Scientist: What surface does this minibinder cover on its target, a response regulator from Bacillaceae?

Target: MSTEPCVYVIEEEPAHSMLLSYHIEKLGFKVKQFESATAFFSSSPSAVHYVIASDNLSDMDNLTFCTKIKDTYHQAQLLITTTSTKGKTCTSCQDINHIYKPFSIQTLYEVVSNTFKIPVTK

Starting binder: SMAEFRAFLAGVSPEIRRVFLRERDKFFAEHGDVSEAQKERMLLRSRPFIQRIIEAGGLTEQDLKDLFARMFRQLYANQ

In silico complex, binder last:
């Protein structure tokens, strides 16, 4: 039985979104990309388990975004990409991980594997 | 400007530059409907993609080929 868990990528920078999506697909995930928080929430997906989102979306601040994700999809595992040491934007969620830009592909694989609890294949 | 883009590209590693140029030539050969002005816009807009690829590091030649092909498709679709 083929299962392809889906990762939702919310990133308005096309270059970063493309790079993320490419590598996430290589890890075995199906990827759905959104350029804004509004586009993502308007799509009203019925099941959201894995989210990667930028901390600097222009249409929704990161605290509001993270809060809304956890309120709407409280089982979703959320990974936040950030550009600085001020990357902590959701103080109430212990299961939110961050990754700091710029990051290597190796760092991305390690963080995604630890955040999304995917099976490590041999 | 194209002069700035050419200078940027000249400073990129030979491997990345070779694959970029090969995929550029392949894409534009397959899309004869793209005007010279459109080609310039796509090339100028490609710089952030190339920069993110450089920053990622550790990419195989096949990764570079796949990423640049994907990039050109996205840039073309966003005309």
């Amino acid at each position: 039985m083929s299962t392809e868990p889906c990762v939702y990528v919310i990133e308005e920078e096309p270059a970063h979104s493309m790079l993320l999506s490419y590598h996430i697909e290589k890890l075995g995930f199906k990827v759905k990309q959104f350029e804004s928080a509004t586009a993502f929430f308007s799509s009203s997906p019925s099941a959201v388990h894995y989210v990667i989102a930028s901390d600097n979306l222009s249409d929704m601040d990161n605290l509001t975004f993270c809060t809304k994700i956890k309120d709407t999809y409280h089982q979703a595992q959320l990974l936040i990409t950030t550009t600085s040491t001020k990357g902590k934007t959701c103080t109430s969620c212990q299961d939110i991980n961050h990754i700091y830009k710029p990051f290597s592909i190796q760092t991305l694989y390690e963080v995604v594997s630890n955040t999304f609890k995917i099976p490590v294949t041999k | 400007s194209m002069a700035e883009f050419r200078a940027f590209l000249a400073g990129v590693s030979p491997e990345i530059r070779r694959v970029f140029l090969r995929e550029r030539d392949k894409f534009f050969a397959e899309h004869g409907d793209v005007s010279e002005a459109q080609k310039e816009r796509m090339l100028l807009r490609s710089r952030p993609f190339i920069q993110r690829i450089i920053e990622a590091g550790g990419l195989t030649e096949q990764d570079l080929k796949d990423l640049f092909a994907r990039m050109f498709r996205q840039l073309y679709a966003n005309q």

Colleague: Mostly one helix, where the target's Ala15, Met18, Leu19 and Tyr22 form a hydrophobic strip, flanked by Glu13 at one end and Glu25 and Lys26 at the other. All structures and binding outcomes here are computed, not measured.

Scientist: What about Q62Y with R70V? Binder Gln62 grazes target Tyr22, while Arg70 lies against Met18 and Tyr22 and forms a salt bridge with Glu25.

Colleague: Predicted binding is greatly reduced, with no reliable placement of the binder. Valine lacks arginine's reach and charge, which may matter, but either swap could contribute.

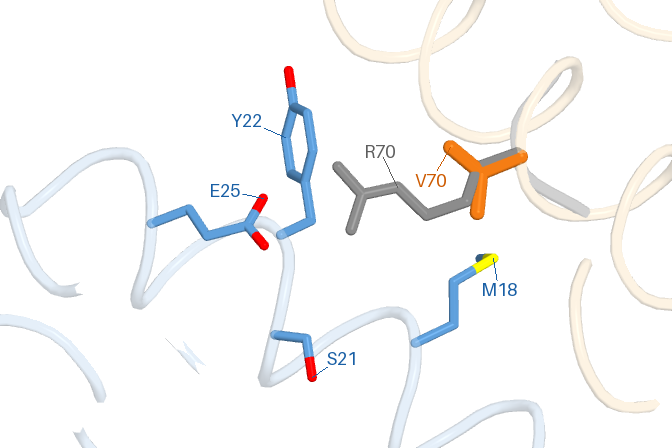
R70V, overlaid on the earlier pose, has the old side chain in gray, the new in orange, and target Met18, Ser21, Tyr22 and Glu25 in blue. Only one of the repeated predictions is pictured each time, with dashes for its possible hydrogen bonds; the text counts only contacts that most of the models share.

Scientist: And F49L with D63F? Binder Phe49 covers target Pro14, Ala15 and Met18; Asp63 contacts and hydrogen-bonds to Tyr22 and pairs with Lys26.

Colleague: This is a far poorer predicted binder, without a dependable pose. A smaller hydrophobic side chain and a missing carboxylate could both hurt.

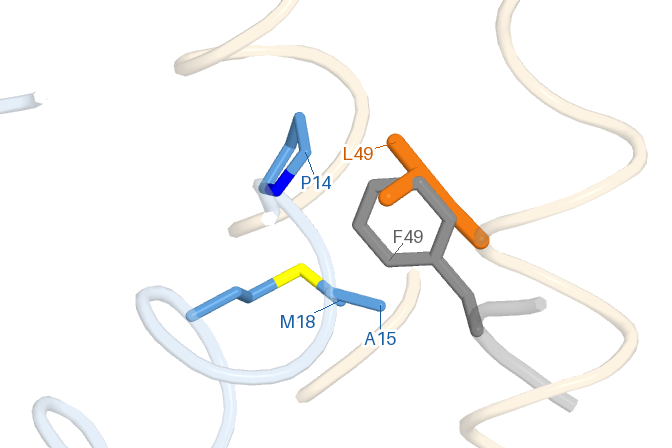
F49L is shown beside target Pro14, Ala15 and Met18.

Scientist: D66W with R70W? Both binder residues rest on target Tyr22, with Arg70 also reaching Met18 and Glu25.

Colleague: The mutant comes out far behind in the prediction, and its position is uncertain. Two tryptophans may crowd Tyr22, and neither offers Glu25 a charge.

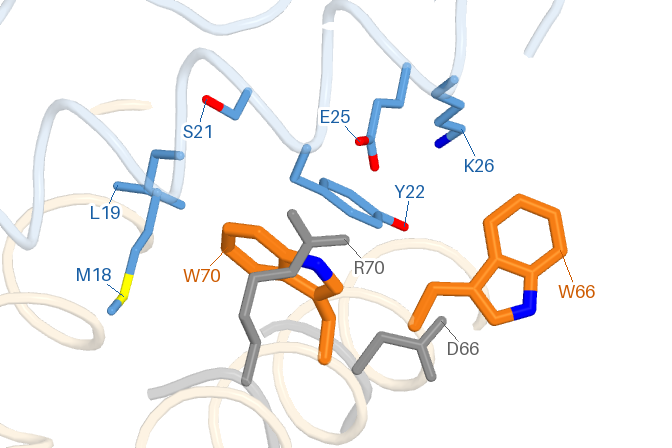
R70W and D66W appear with target Met18, Tyr22, Glu25 and their neighbours.

Scientist: What does R70G do alone, removing the side chain that spans target Met18, Tyr22 and Glu25?

Colleague: Predicted binding is reduced. Glycine only brushes Met18, suggesting that arginine's packing and salt bridge are useful, although glycine may also loosen the binder's helix.

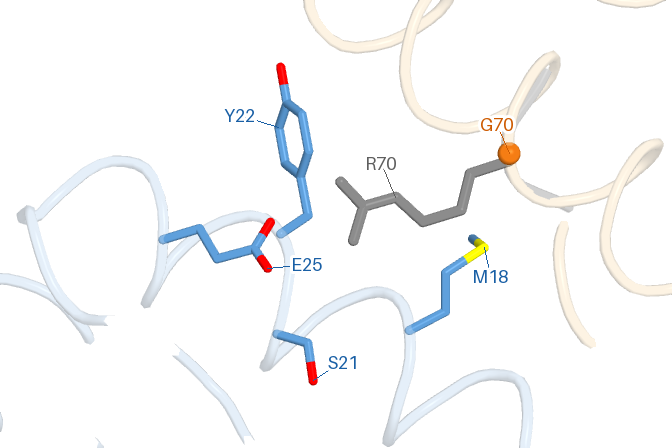
R70G is shown near target Met18, Tyr22 and Glu25.

Scientist: Suppose R70Y replaces that arginine alongside L67F. Binder Leu67 nestles among target Met18, Leu19 and Tyr22.

Colleague: Predicted binding falls sharply, and no convincing complex emerges. Two added rings may fit this strip poorly, though their effects cannot be separated.

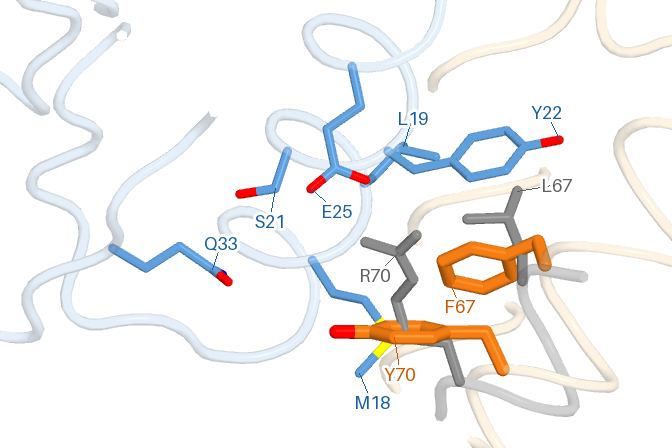
R70Y and L67F appear with target residues including Met18, Leu19, Tyr22 and Glu25.

Scientist: And P48V with L67E? Binder Pro48 skims target Ala15, and Leu67 occupies that hydrophobic strip.

Colleague: It is a much poorer predicted binder with no trustworthy pose, so the start remains the running best. Burying a charge beside Met18 and Leu19 is a plausible cost, but P48V may contribute.

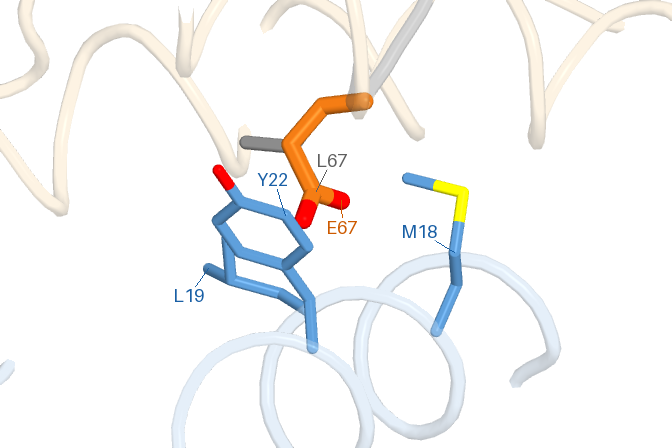
L67E is overlaid on the earlier pose beside target Met18, Leu19 and Tyr22.

Scientist: What about A56S with G57P, in a binder loop? Ala56 contacts target Leu19, and Gly57 just reaches Ile105.

Colleague: Predicted binding is improved, and both swaps enter the running best. Ser56 only grazes target Leu19 and Pro102, while Pro57 settles against Phe103 and Ser104. Proline may stiffen the loop while extending the interface, but the credit belongs to the pair.

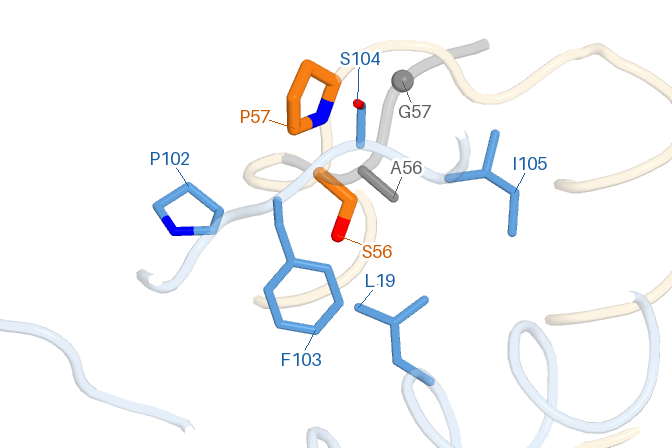
G57P and A56S are shown with target Leu19 and Pro102 through Ile105.

Scientist: And P14S? The binder's own Pro14, in its second helix, has no consistent target contact.

Colleague: Predicted binding is essentially unchanged, and the swap is not kept. Serine makes no lasting contact either, presumably being too far away.

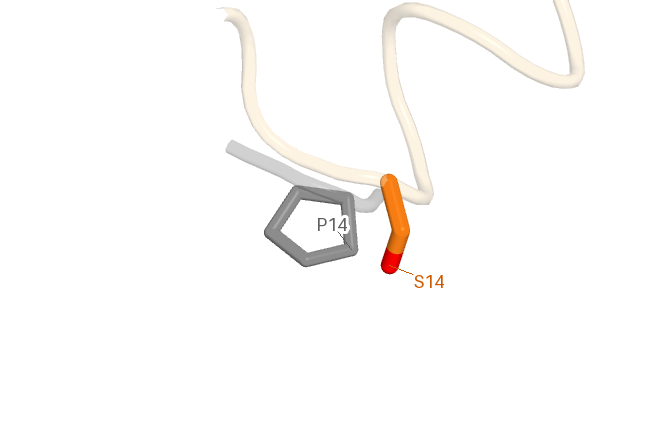
P14S is shown with no target residue close enough to draw.

Scientist: F49P with S56E? Binder Phe49 covers target Pro14, Ala15 and Met18, while Ser56 brushes Leu19 and Pro102.

Colleague: This falls far behind the running best in the prediction. Glu56 contacts and hydrogen-bonds to target His23, but Pro49 retains only Ala15, and binder Pro57 leaves Phe103. Proline probably sacrifices hydrophobic coverage and may distort the helix.

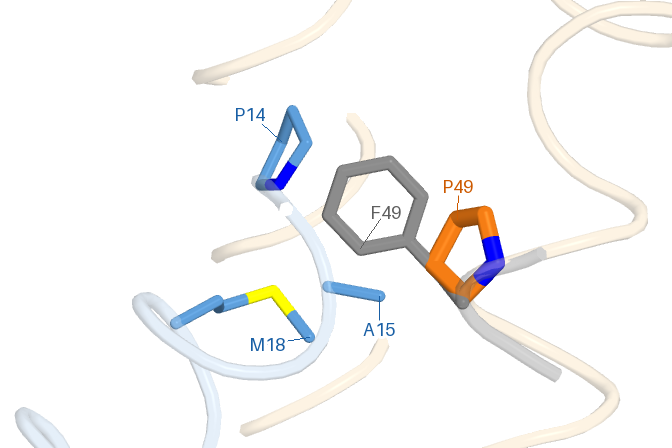
F49P appears beside target Pro14, Ala15 and Met18.

Scientist: How about D66A with R70P? Binder Asp66 now hydrogen-bonds to target Tyr22, and Arg70 still spans Met18, Tyr22 and Glu25.

Colleague: Predicted binding is greatly reduced. Ala66 touches Tyr22 without the hydrogen bond, Pro70 scarcely reaches Met18, and binder Pro57 loses its packing. Lost polar contacts and a proline within the helix are both plausible causes.

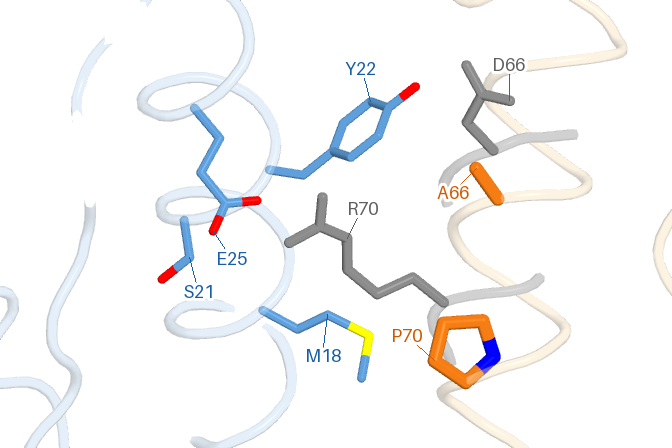
R70P and D66A are shown with target Met18, Tyr22 and Glu25.

Scientist: And R52Y with Q62F? Binder Arg52 forms a salt bridge with target Glu13 and leans on Ala15; Gln62 grazes Tyr22.

Colleague: The result is a far poorer predicted binder. Tyr52 lies against target Ala15 and His16, Phe62 finds no steady partner, and binder Pro57 and Asp66 lose their Phe103 contact and Tyr22 hydrogen bond, respectively. The missing salt bridge is a likely contributor.

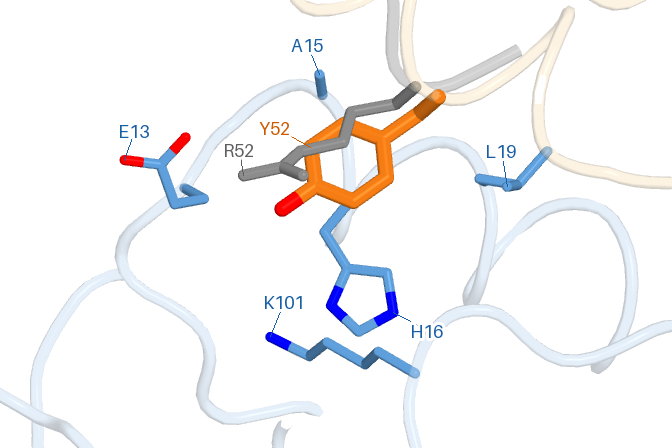
R52Y appears with target Glu13, Ala15, His16, Leu19 and Lys101.

Scientist: P48L with P57H? Binder Pro48 skims target Ala15, and Pro57 rests on Phe103 and Ser104.

Colleague: They come out about level in the prediction, so neither is kept. Leu48 reaches target Glu13, while His57 keeps Ser104 and makes a backbone hydrogen bond with Ile105. These gains may offset losing Phe103.

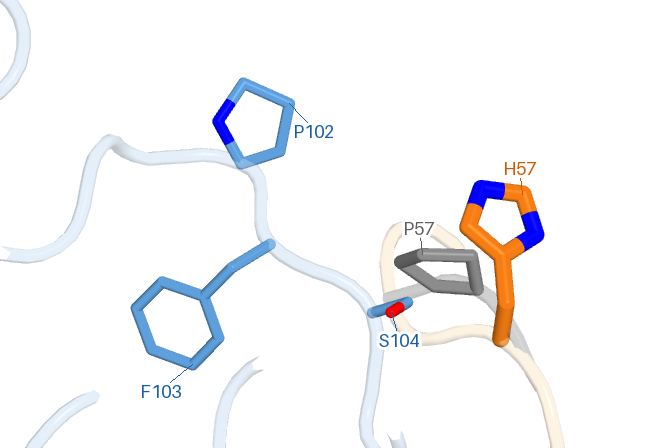
P57H is shown beside target Pro102, Phe103 and Ser104.

Scientist: What about D63Y with R70F? Both binder residues contact target Tyr22, and they pair with Lys26 and Glu25, respectively.

Colleague: Predicted binding drops steeply. Tyr63 hydrogen-bonds to target His23 and touches Ile105, and Phe70 still covers Met18 and Tyr22. However, both salt bridges and the hydrogen bonds to Tyr22 disappear, suggesting that aromatic packing cannot replace them.

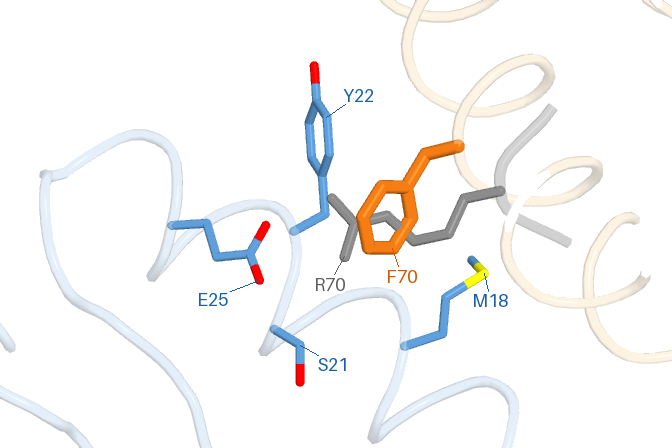
R70F appears with target Met18, Tyr22 and Glu25.

Scientist: And Q74Y? Binder Gln74 lightly touches target Pro14 and Met18.

Colleague: Predicted binding is about the same, and glutamine stays. Tyr74 rests on target Pro14 while binder Pro57 loses Phe103, perhaps an even trade.

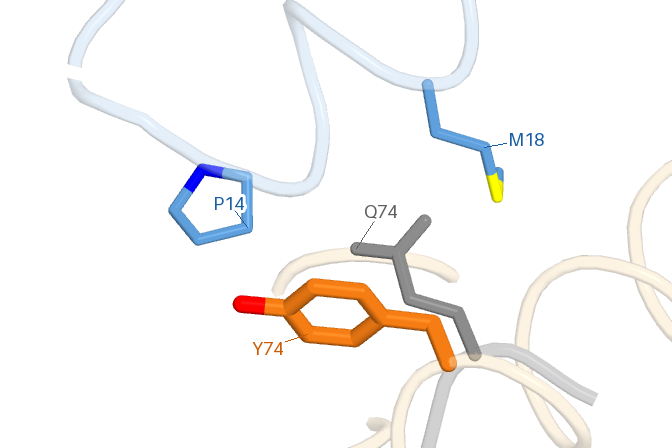
Q74Y is shown beside target Pro14 and Met18.

Scientist: R73K? Binder Arg73 has no regular partner on the target.

Colleague: The prediction hardly moves, so arginine stays. Lysine keeps the charge and also makes no steady contact, which probably explains the tie.

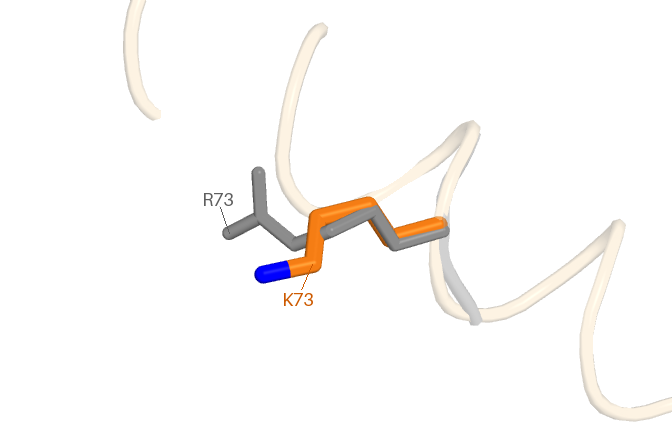
R73K appears with no target residue near enough to draw.

Scientist: What of L59D with R70F? Binder Leu59, in the loop, grazes target His23; Arg70 meets Met18, Tyr22 and Glu25.

Colleague: This mutant comes out far behind in the prediction. Asp59 has no stable contact, and Phe70 keeps the packing without the salt bridge. Binder Gln74 gains a hydrogen bond to target Gln33, but binder Pro57 loses its packing and Asp63 its hydrogen bond to Tyr22. The lost charge pair and a disturbed loop may both count.

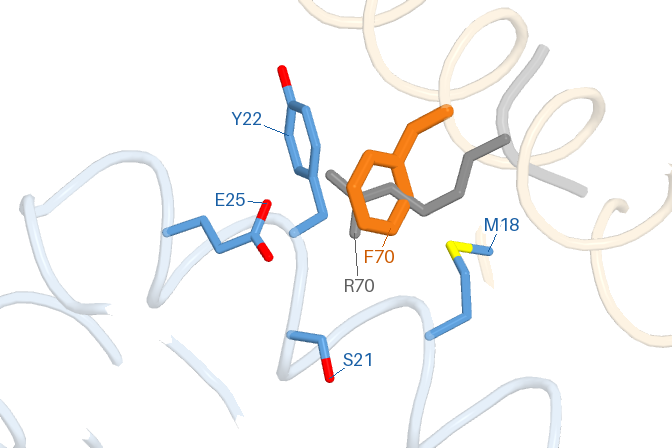
R70F is shown near target Met18, Tyr22 and Glu25.

Scientist: And D63S alone? Binder Asp63 hydrogen-bonds to target Tyr22 and pairs with Lys26.

Colleague: It is a poorer predicted binder. Serine preserves the Tyr22 contacts but loses the salt bridge, suggesting that the charge matters, although binder Pro57 also slips off target Phe103 and Ser104.

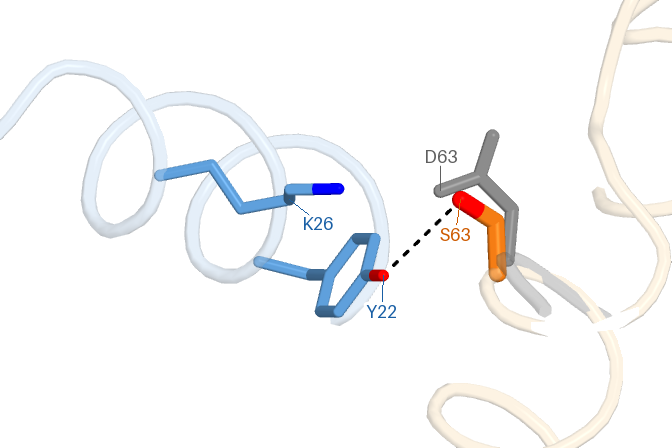
D63S appears beside target Tyr22 and Lys26.

Scientist: What about L59N, where the binder's leucine only brushes target His23?

Colleague: Predicted binding is improved, and the swap joins the running best. Asn59 hydrogen-bonds to His23 and lies against target Ile105. Binder Ser56 and Pro57 gain hydrogen bonds to the backbones of target Phe103 and Ile105, respectively, and Asp63 now touches His23, though Pro57 gives up its Phe103 packing. The small, neutral amide seems to help seat the whole loop.

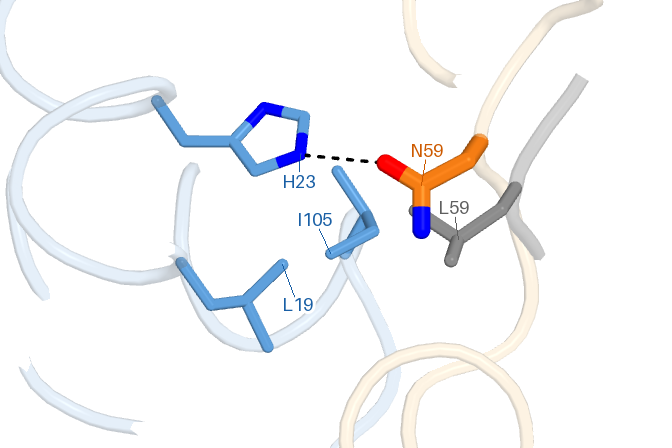
L59N is shown with target Leu19, His23 and Ile105.

Scientist: Which design is best overall?

Colleague: The one carrying A56S, G57P and L59N. It is a far better predicted binder than the start, with a confidently modelled interface.

Its sequence is: SMAEFRAFLAGVSPEIRRVFLRERDKFFAEHGDVSEAQKERMLLRSRPFIQRIIESPGNTEQDLKDLFARMFRQLYANQ

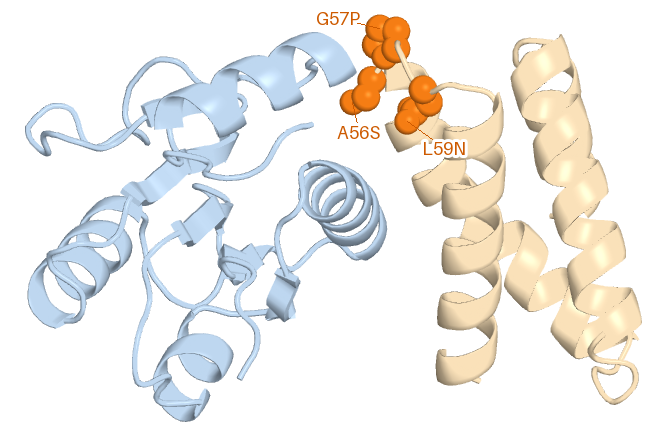
The final complex has the target in pale blue and the binder in pale orange, with the side chains from A56S, G57P and L59N as orange spheres.

Scientist: So what does this target want from a binder?

Colleague: The predictions favor a hydrophobic centre, with binder Phe49, Leu67 and Met71 gathered around target Met18. They favor complementary charges around it: binder Arg52, Asp63 and Arg70 facing target Glu13, Lys26 and Glu25, with Asp63 and Asp66 hydrogen-bonding to target Tyr22. Single swaps support Asp63 and Arg70; the rest is inferred from paired swaps or contacts alone.

In the binder's loop, they favor compact side chains, Ser56, Pro57 and Asn59, meeting target His23 and the stretch from Phe103 to Ile105. They argue against trading salt bridges for aromatic bulk, putting charge into the hydrophobic centre, or placing proline or glycine at the main helical contacts.